Reading an Antibody Interface, One Round at a Time

The target is a multi-ubiquitin domain-containing protein from Actinomycetota; the sequence shown may be one domain of it. The binder is an antibody Fv, with heavy chain H: and light chain L:. Every structure and outcome here is a model's prediction, not a laboratory result.

Target sequence: MTHEDHVKTYRIYVNGVEKDVDHDVLTYGEVVSLFIAQPVEGTIYAVSFEHAKEPKEGELVAGGSVTIKQNTEFDVDDTGRS

Starting binder, heavy then light chain: VH: EVQLVQSGAEVKKPGASVKVSCKASGYTSTTKWIYWVRQAPGQGLEWIGEIFTNNGDPNFNEKFKSRATLTVDTSTSTAYLELSSLRSEDTAVYYCARLWRSSYWGQGTLVTVSS VL: DIQMTQSPSSLSASVGDRVTITCKASQNINKYLAWFQQKPGKAPKGLIRSASTLQSGVPSRFSGSGSGTDFTLTISSLQPEDFATYYCQQFLGEVVTFGQGTKVEIK

The predicted pose of the binder on its target:
């Protein structure tokens, strides 16, 4: 099982949409990019998550990261602009 | 508003099984985790497990893993807890819940196990 | 598993009192702690998340503090509707654990 021993994929969800990622630490920027490929400059994206590895649930802020596992669910809200 | 409505109270004999339902309403999405928690009379809260409503993947407290079954029926937006080999210690109010951000709890289902 | 220990187990207080309840984790859980209120015959209600973030619709007399292993729920001026049992819950680890509860009773 050489291929699976070197690369593990994770099935996660962003606003209910299934995404596959190949690493278990996701940054804020990565999660926003999974929601929208070209984030709108100046838009504040609020990111929350549940069923992650550590912590199990929380909010992911700009500059932060979260360790995921299978079926981690993210909610991304694009309501703010400064 | 999200509501979780549970099935009615049950009286069971030791060794039997019980199946508690939890119907979600007010949701527009099925990609959420539903938690199961129980509370014995006069006692605190005890986590049983949780289930991902999209695909039915469960996560269990090891204490219950051999006796508990968690399922979902996405067509009816209903989650189920089945607990087998009941004992008097299983007498409790059983809750389903959404615990993330704005917690929503079902009204509870009293399960009484007595001979 | 992360054990959560609340103190005291119960307390008696009067309307207007400042009430303090503590919760201690068996290991560092950073800020990943929630507080719940439960009235007799009712399901629990979320009060505070992430140690100090007040949930929507929760009165400002409730506050939470702490990080690491030691956490506090404070009710600055107890009201008649606050007589209830309070639970802490950690959400750092995969295994969900609750404190054993603190019953706040009318004096």
């Amino acid at each position: 099982m050489t291929h699976e021993d070197h690369v593990k994929t994770y099935r996660i969800y962003v606003n209910g949409v299934e995404k596959d990622v190949d690493h278990d630490v996701l940054t804020y920027g990565e999660v926003v990019s999974l929601f929208i490929a070209q984030p709108v400059e100046g838009t504040i994206y609020a990111v929350s998550f549940e069923h992650a590895k550590e912590p199990k649930e929380g909010e992911l802020v700009a500059g932060g990261s979260v360790t995921i596992k299978q079926n981690t669910e993210f909610d991304v809200d694009d309501t703010g602009r400064s | 508003e999200v509501q979780l409505v549970q099935s009615g109270a049950e009286v069971k004999k030791p060794g039997a099984s019980v199946k508690v339902s939890c119907k979600a309403s007010g949701y527009t999405s099925t990609t959420k985790w539903i938690y199961w928690v129980r509370q014995a009379p006069g006692q605190g809260l005890e986590w049983i497990g949780e289930i991902f409503t999209n695909n039915g993947d469960p996560n269990f407290n090891e204490k219950f893993k051999s006796r508990a079954t968690l399922t979902v029926d996405t067509s009816t937006s209903t989650a189920y807890l089945e607990l087998s080999s009941l004992r008097s210690e299983d007498t409790a109010v059983y809750y389903c819940a959404r615990l993330w951000r704005s917690s929503y709890w079902g009204q509870g289902t009293l399960v009484t196990v007595s001979s | 598993d992360i054990q959560m220990t609340q103190s005291p187990s119960s307390l008696s207080a009067s309307v207007g009192d400042r009430v303090t309840i503590t919760c201690k984790a068996s290991q560092n859980i950073n800020k990943y702690l929630a507080w719940f209120q439960q009235k007799p015959g009712k399901a629990p209600k979320g009060l505070i998340r992430s140690a100090s973030t007040l949930q929507s619709g929760v009165p400002s007399r409730f506050s939470g503090s702490g990080s690491g292993t030691d956490f506090t729920l404070t009710i600055s001026s107890l009201q008649p509707e606050d007589f209830a049992t309070y639970y802490c819950q950690q959400f750092l680890g995969e295994v969900v654990t609750f404190g054993q509860g603190t019953k706040v009773e009318i004096k």

Residues are numbered sequentially along each chain, not by an antibody scheme. The target's site mixes strands (Tyr13, Ser48, Phe49, Glu50, Glu73, Asp75) with loops (His51 to Glu59, Lys69, Asn71). It is rich in acids, with Lys53, Lys56 and Lys69 set among them and Tyr13 at one edge. Each round tests its substitutions on the baseline, the best design so far.

Q: Rate H:p.Asp57Phe/L:p.Tyr32Gln as positive, negative, or null for affinity.

A: Negative, most likely; the prediction is worse, and the baseline stays. In the baseline, H:Asp57 (CDR-H2) forms a salt bridge with the target's Arg11 and a hydrogen bond with its Asn71, while L:Tyr32 (CDR-L1) rests against its Pro55. The model cannot place either new side chain reliably. One likely factor is that phenylalanine has no polar group to offer Asn71.

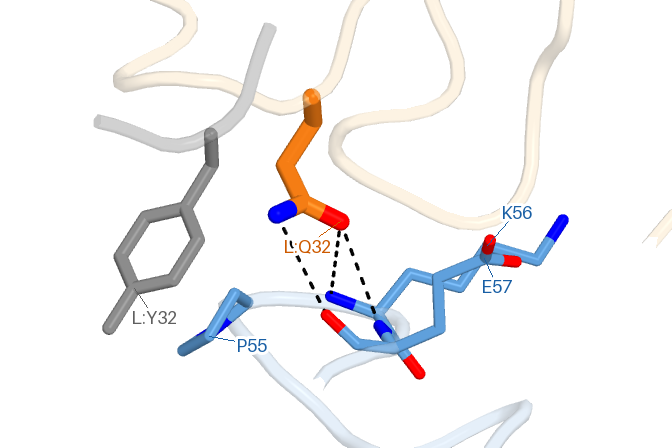
Close-up of L:p.Tyr32Gln, old side chain gray and new one orange, with the target's Pro55, Lys56 and Glu57 in blue. Here and below, any dashes link polar atoms that lie close in one sampled model; the text follows the consensus of the predictions, so the two can differ.

Q: How does the L:p.Phe91Leu/L:p.Leu92Tyr variant stack up against the baseline on binding?

A: Ahead of it, by prediction, so both substitutions carry forward. Both sit in CDR-L3. L:Leu91 still lies against the target's Glu57, and its backbone now pairs with Glu57 as well as Lys56. L:Tyr92 keeps its predecessor's contacts with Glu54, Pro55 and the Lys56 backbone. Elsewhere, the H:Trp100 side chain gains a hydrogen bond to the backbone of the target's Phe49 and contact with Glu73. Tyrosine's aromatic ring probably suits the proline, though the two changes are not separated.

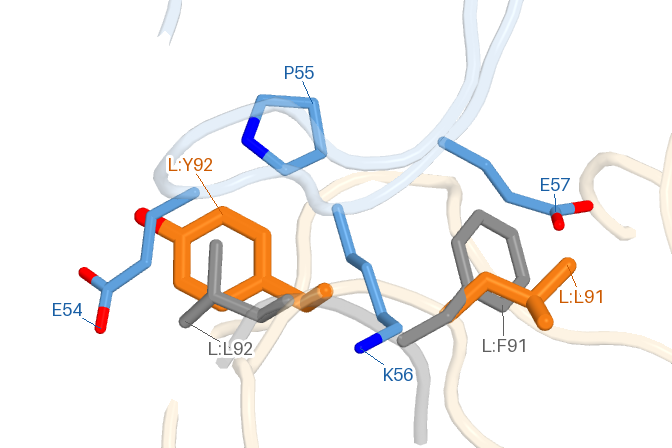
Close-up of L:p.Leu92Tyr and L:p.Phe91Leu with the target's Glu54, Pro55, Lys56 and Glu57.

Q: Does L:p.Arg49Phe/L:p.Glu94Arg leave binding unchanged?

A: No, binding is predicted to go down, and by a large margin; the baseline stays. L:Arg49, a framework residue, gives up its salt bridge with the target's Glu57, and L:Phe49 merely grazes Glu59. In CDR-L3, L:Glu94 loses its salt bridge with Lys69, though L:Arg94 keeps the backbone hydrogen bond to Lys56. H:Trp100 also loses contact with Ser48 and its bond to Phe49. A likely reason is charge: an arginine facing Lys69 meets its own sign.

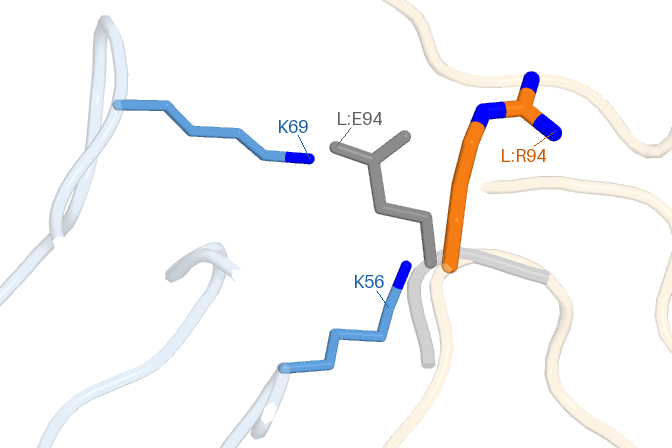
Close-up of L:p.Glu94Arg with the target's Lys56 and Lys69.

Q: How does the H:p.Trp33His/H:p.Glu50Leu/L:p.Leu91Arg variant stack up against the baseline on binding?

A: Far behind it, by prediction, so the baseline stays. H:Trp33 (CDR-H1) covers the target's Glu50, His51 and Asn71 and bonds to the Asn71 backbone. H:Glu50 (CDR-H2) bonds to His51 and forms a salt bridge with Lys56. L:Leu91 pairs with Lys56 and Glu57 through its backbone. None of the replacements settles into a trustworthy position. Leucine at H:50 cannot answer the charge on Lys56, which may be part of the loss.

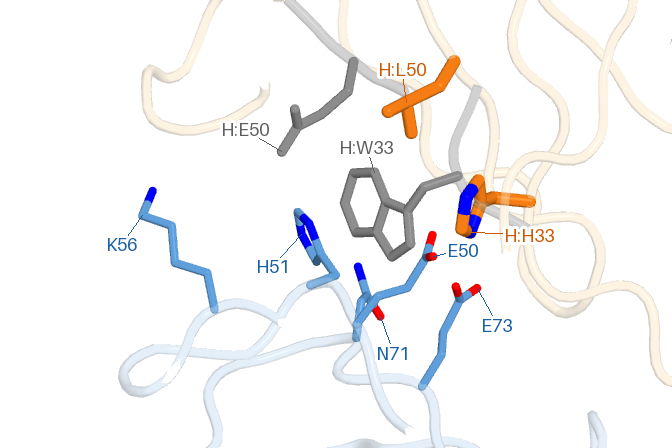
Close-up of H:p.Trp33His and H:p.Glu50Leu with the target's Glu50, His51, Lys56, Asn71 and Glu73.

Q: Does H:p.Lys32Arg/H:p.Trp100Tyr leave binding unchanged?

A: Yes, roughly unchanged by prediction, and the baseline stays. In CDR-H1, H:Arg32 keeps the salt bridge with the target's Glu73 but not the packing. In CDR-H3, H:Trp100 spans Ser48, Phe49, Glu50, Glu57, Glu73, Phe74 and Asp75, whereas H:Tyr100 touches only Glu57. So much lost contact might be expected to cost more; the contacts do not explain why it doesn't.

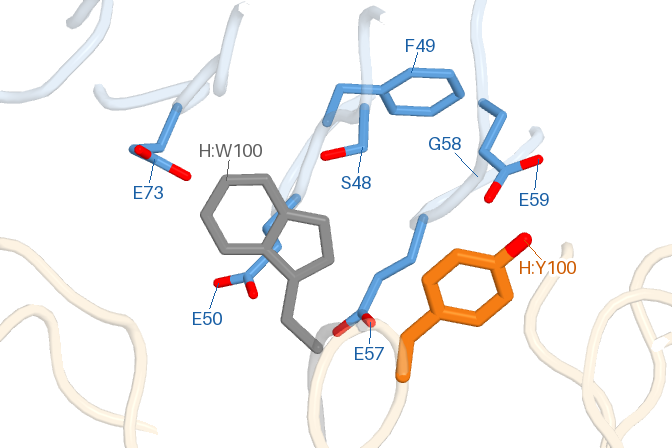
Close-up of H:p.Trp100Tyr with target residues including Ser48, Phe49, Glu50, Glu57 and Glu73.

Q: Rate H:p.Asn59Arg/L:p.Ser50Asn/L:p.Leu91Glu as positive, negative, or null for affinity.

A: Negative, most likely, and strongly so; the baseline stays. H:Asn59 (CDR-H2) lies against the target's His51, L:Ser50 (CDR-L2) has no lasting contact, and L:Leu91 sits on Glu57. The model gives no dependable placement for the new residues. The plainest suspect is L:Glu91, which brings a negative charge up to the negative Glu57, but the round does not isolate it.

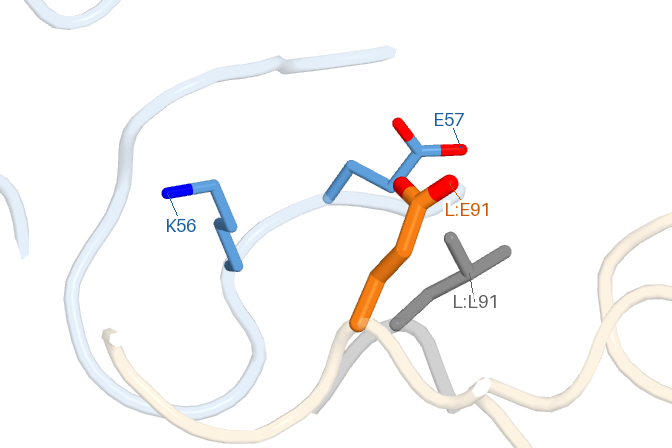
Close-up of L:p.Leu91Glu, laid onto the earlier design's pose, with the target's Lys56 and Glu57.

Q: Does H:p.Lys32Tyr/L:p.Tyr92Lys leave binding unchanged?

A: No, binding is predicted to go down, by a large margin, and the baseline stays. H:Lys32 packs against the target's Glu73 and forms a salt bridge with it; L:Tyr92 covers Glu54 and Pro55. Neither replacement is positioned with confidence. Tyrosine at H:32 carries no positive charge for Glu73, a plausible contributor.

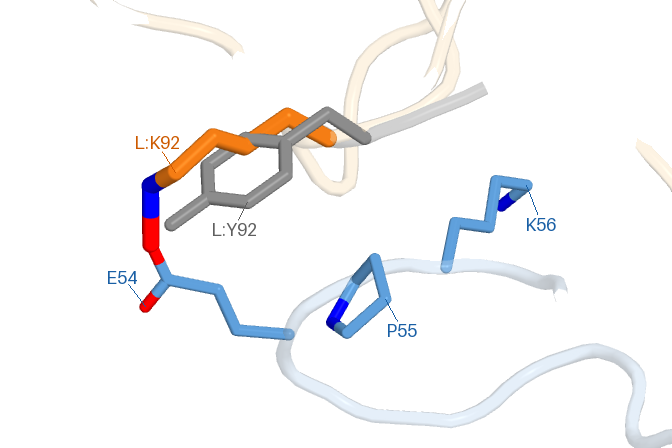
Close-up of L:p.Tyr92Lys with the target's Glu54, Pro55 and Lys56.

Q: Rate H:p.Asp57Gln/L:p.Leu91Asn as positive, negative, or null for affinity.

A: Negative, most likely; the prediction is worse, and the baseline stays. L:Asn91 keeps every contact of L:Leu91 and even adds a hydrogen bond to the target's Glu57. H:Gln57, however, loses the salt bridge with Arg11 and only brushes Asn71, and H:Trp100 comes away from Phe49 and Glu73. The weakened hold on Asn71 may matter, since a new bond at L:91 does not rescue the pair.

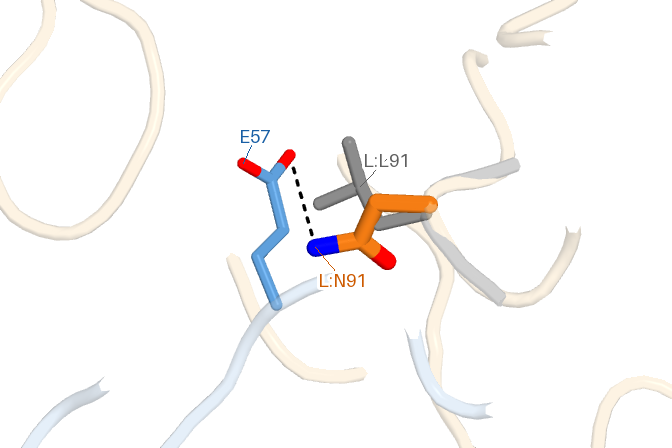
Close-up of L:p.Leu91Asn with the target's Glu57.

Q: How does the H:p.Glu50Gln/L:p.Arg49Ala/L:p.Leu91Asp variant stack up against the baseline on binding?

A: Far behind it, by prediction, and the baseline stays. H:Glu50 pairs with the target's Lys56, L:Arg49 pairs with Glu57, and L:Leu91 packs on Glu57. The replacements have no reliable modelled position. Charge is the likely theme: two attractive partners become neutral, and an aspartate arrives beside an acid.

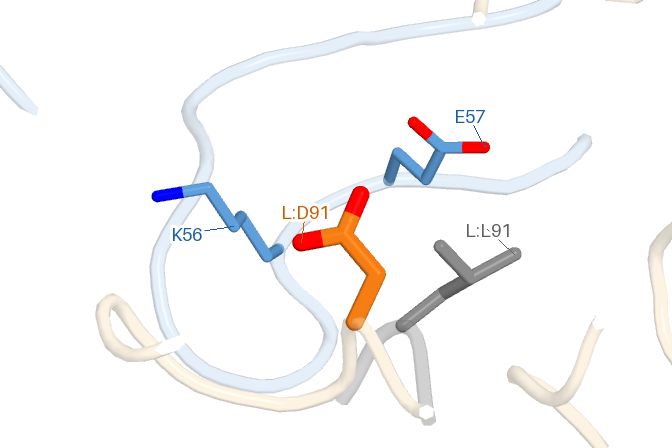
Close-up of L:p.Leu91Asp, laid onto the earlier design's pose, with the target's Lys56 and Glu57.

Q: Rate H:p.Glu50Gln/H:p.Arg101Asn/L:p.Tyr92His as positive, negative, or null for affinity.

A: Negative, most likely, and strongly so; the baseline stays. H:Arg101 (CDR-H3) packs on the target's Ser48 and forms a salt bridge with Asp75, H:Glu50 holds Lys56, and L:Tyr92 covers Glu54 and Pro55. All three new side chains are left without a credible placement. Asparagine and glutamine are both neutral, so two salt bridges probably go at once.

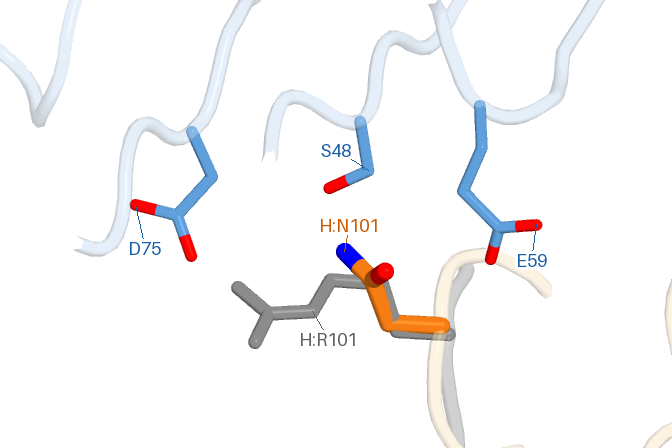
Close-up of H:p.Arg101Asn, laid onto the earlier design's pose, with the target's Ser48, Glu59 and Asp75.

Q: How does the H:p.Asn54Tyr/H:p.Leu99Gly/L:p.Gly93Ser variant stack up against the baseline on binding?

A: Ahead of it, by prediction, so all three substitutions carry forward. In CDR-H2, H:Asn54 both bonds to and packs on the target's Tyr13; H:Tyr54 keeps only the packing. H:Gly99 and L:Ser93 make slight contacts, as their predecessors do. L:Tyr92 gains a hydrogen bond to Glu54, and the H:Trp100 backbone gains one to Glu57. The salt bridge between H:Asp57 and Arg11 disappears, so it seems dispensable. Aromatic packing on Tyr13 may help, but the round does not single it out.

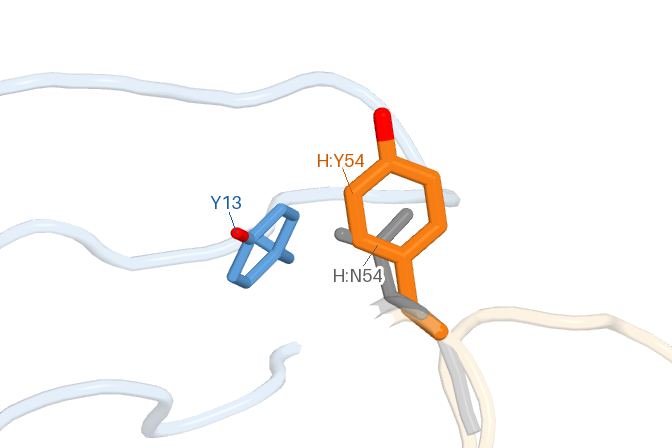
Close-up of H:p.Asn54Tyr with the target's Tyr13.

Q: Does H:p.Phe52Leu/H:p.Asn55Asp/L:p.Tyr32Thr leave binding unchanged?

A: No, binding is predicted to go down, and the baseline stays. H:Leu52 still packs on the target's Tyr13 and Asn71, and H:Asp55 gains a salt bridge with Arg11, both in CDR-H2. L:Thr32 keeps Pro55 but loses Gly58. The newer bonds from L:Tyr92 to Glu54 and from the H:Trp100 backbone to Glu57 also vanish. Threonine is smaller than tyrosine and probably covers this loop less well.

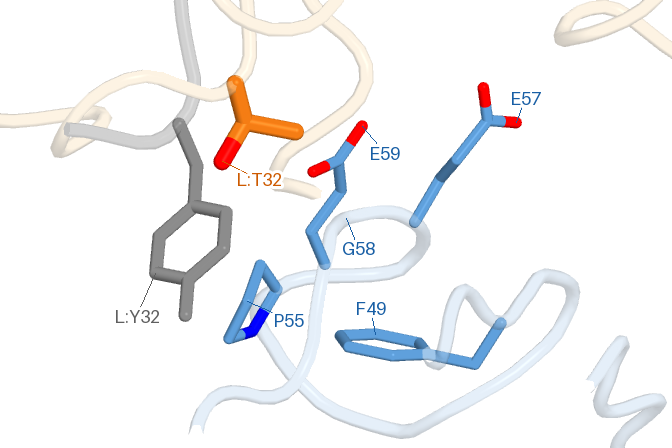
Close-up of L:p.Tyr32Thr with target residues including Pro55, Glu57, Gly58 and Glu59.

Q: How does the H:p.Gly99Ser/L:p.Tyr32Asp/L:p.Tyr92Phe variant stack up against the baseline on binding?

A: Far behind it, by prediction, and the baseline stays. H:Gly99 hardly meets the target, but L:Tyr32 packs on its Pro55 and Gly58, and L:Tyr92 both packs on Glu54 and Pro55 and bonds to Glu54. The model is unsure where any replacement sits. Phenylalanine keeps the ring at L:92 but lacks the hydroxyl, so the bond to Glu54 is probably lost.

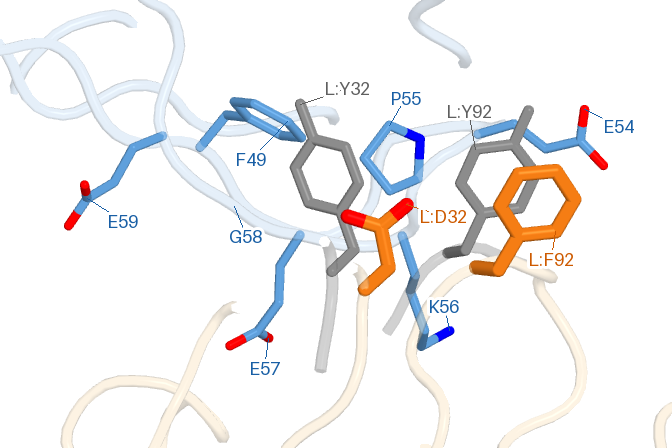
Close-up of L:p.Tyr92Phe and L:p.Tyr32Asp with target residues including Glu54, Pro55, Gly58 and Glu59.

Q: Does H:p.Trp100Phe/L:p.Ser93Ala/L:p.Glu94Gln leave binding unchanged?

A: No, binding is predicted to go up, and all three substitutions carry forward. H:Phe100 keeps the backbone hydrogen bond to the target's Glu57 but not tryptophan's packing on Ser48 and Glu57. L:Ala93 changes little. L:Gln94 trades the salt bridge with Lys69 for a hydrogen bond, and its side chain also bonds to the backbone of Ala52 and Lys53. H:Arg101 gains contact with Phe49 and Glu57 and a salt bridge with Glu73. Glutamine's neutral, polar side chain seems well suited to this mixed spot, though credit is shared.

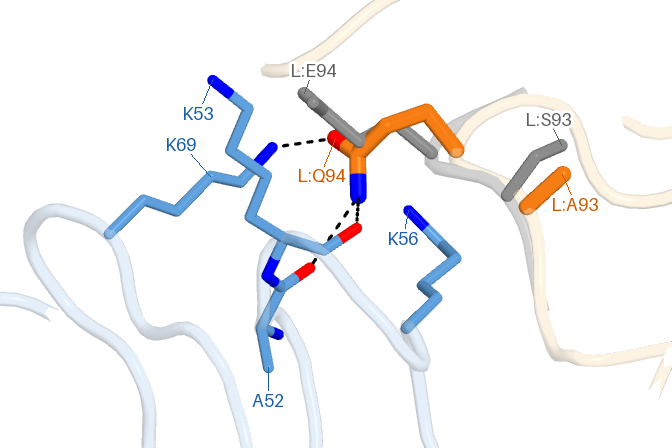
Close-up of L:p.Glu94Gln and L:p.Ser93Ala with the target's Ala52, Lys53, Lys56 and Lys69.

Q: Rate H:p.Lys32Arg/H:p.Phe100Tyr/L:p.Leu91Tyr as positive, negative, or null for affinity.

A: Negative, most likely, and strongly so; the baseline stays. H:Arg32 still packs on the target's Glu73 but loses the salt bridges with Glu73 and Asp75. H:Tyr100 keeps the backbone bond to Glu57 and adds packing there. L:Tyr91 keeps its backbone pairing with Lys56 but not with Glu57. Tyrosine's greater bulk at L:91 may disturb that pairing, though the round does not isolate it.

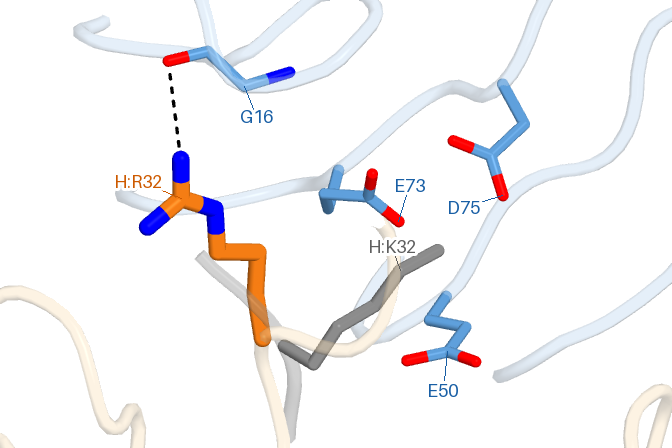
Close-up of H:p.Lys32Arg with the target's Gly16, Glu50, Glu73 and Asp75.

Q: Does L:p.Tyr32Met/L:p.Ser50Lys/L:p.Tyr92Glu leave binding unchanged?

A: No, binding is predicted to go down, by a large margin, and the baseline stays. L:Tyr32 packs on the target's Pro55 and Gly58 and bonds to the Glu59 backbone, L:Ser50 just reaches Glu59, and L:Tyr92 holds Glu54 and Pro55. No replacement has a settled pose. L:Glu92 would set a negative charge against Glu54, a likely part of the trouble.

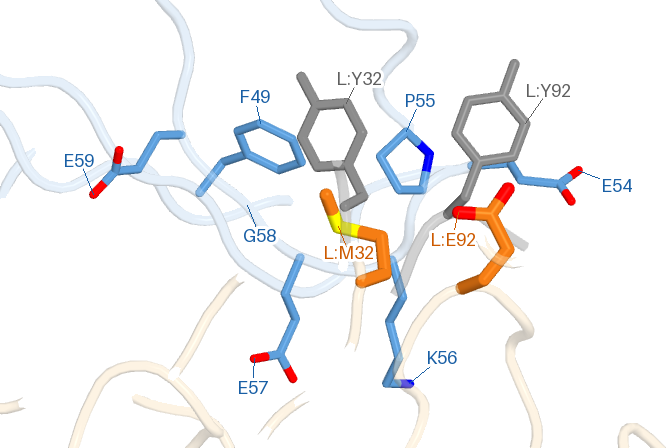
Close-up of L:p.Tyr92Glu and L:p.Tyr32Met with target residues including Glu54, Pro55, Gly58 and Glu59.

The overall best is therefore the baseline set by H:p.Trp100Phe/L:p.Ser93Ala/L:p.Glu94Gln, which also carries the substitutions kept earlier. It is predicted to bind far better than the starting design.

Final binder, heavy then light chain: VH: EVQLVQSGAEVKKPGASVKVSCKASGYTSTTKWIYWVRQAPGQGLEWIGEIFTYNGDPNFNEKFKSRATLTVDTSTSTAYLELSSLRSEDTAVYYCARGFRSSYWGQGTLVTVSS VL: DIQMTQSPSSLSASVGDRVTITCKASQNINKYLAWFQQKPGKAPKGLIRSASTLQSGVPSRFSGSGSGTDFTLTISSLQPEDFATYYCQQLYAQVVTFGQGTKVEIK

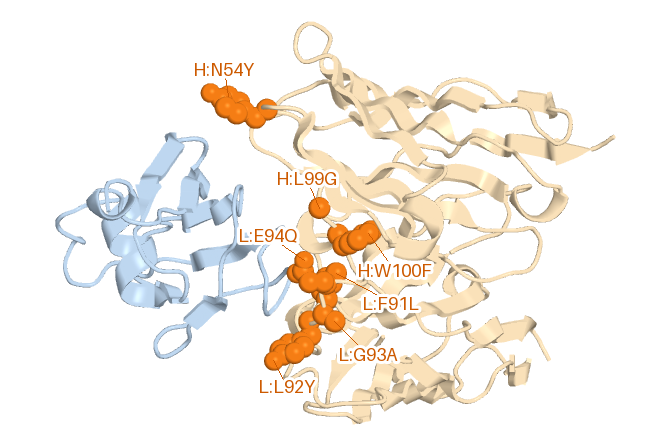
The whole final complex, target pale blue and binder pale orange, with the side chains that differ from the start as orange spheres.

What does this target want from a binder? The predictions favor matching its charges. H:Lys32 and H:Arg101 face the acids Glu73 and Asp75, L:Arg49 faces Glu57 or Glu59, and H:Glu50 answers Lys56. Every round that neutralizes one of these does far worse. Arginine at H:32 is less clear, level in one round and part of a large loss in another.

They also favor tyrosine at L:32 and L:92 over the Glu54 to Glu59 loop; every replacement tried at either position, once tyrosine is there, sits in a losing round. At L:91, leucine is the best residue seen, and acids beside Glu57 look especially unwise. L:94 does well with glutamine, while arginine near Lys69 is best avoided. On the heavy chain, H:Tyr54 and H:Phe52 pack on Tyr13, H:Trp33 covers Glu50, His51 and Asn71, and H:Asp57 appears to matter more for Asn71 than for Arg11. H:100 tolerates different aromatics, so its size seems less critical than its many early contacts suggest.

Every round changes at least two residues, so these are leanings rather than proofs for single positions.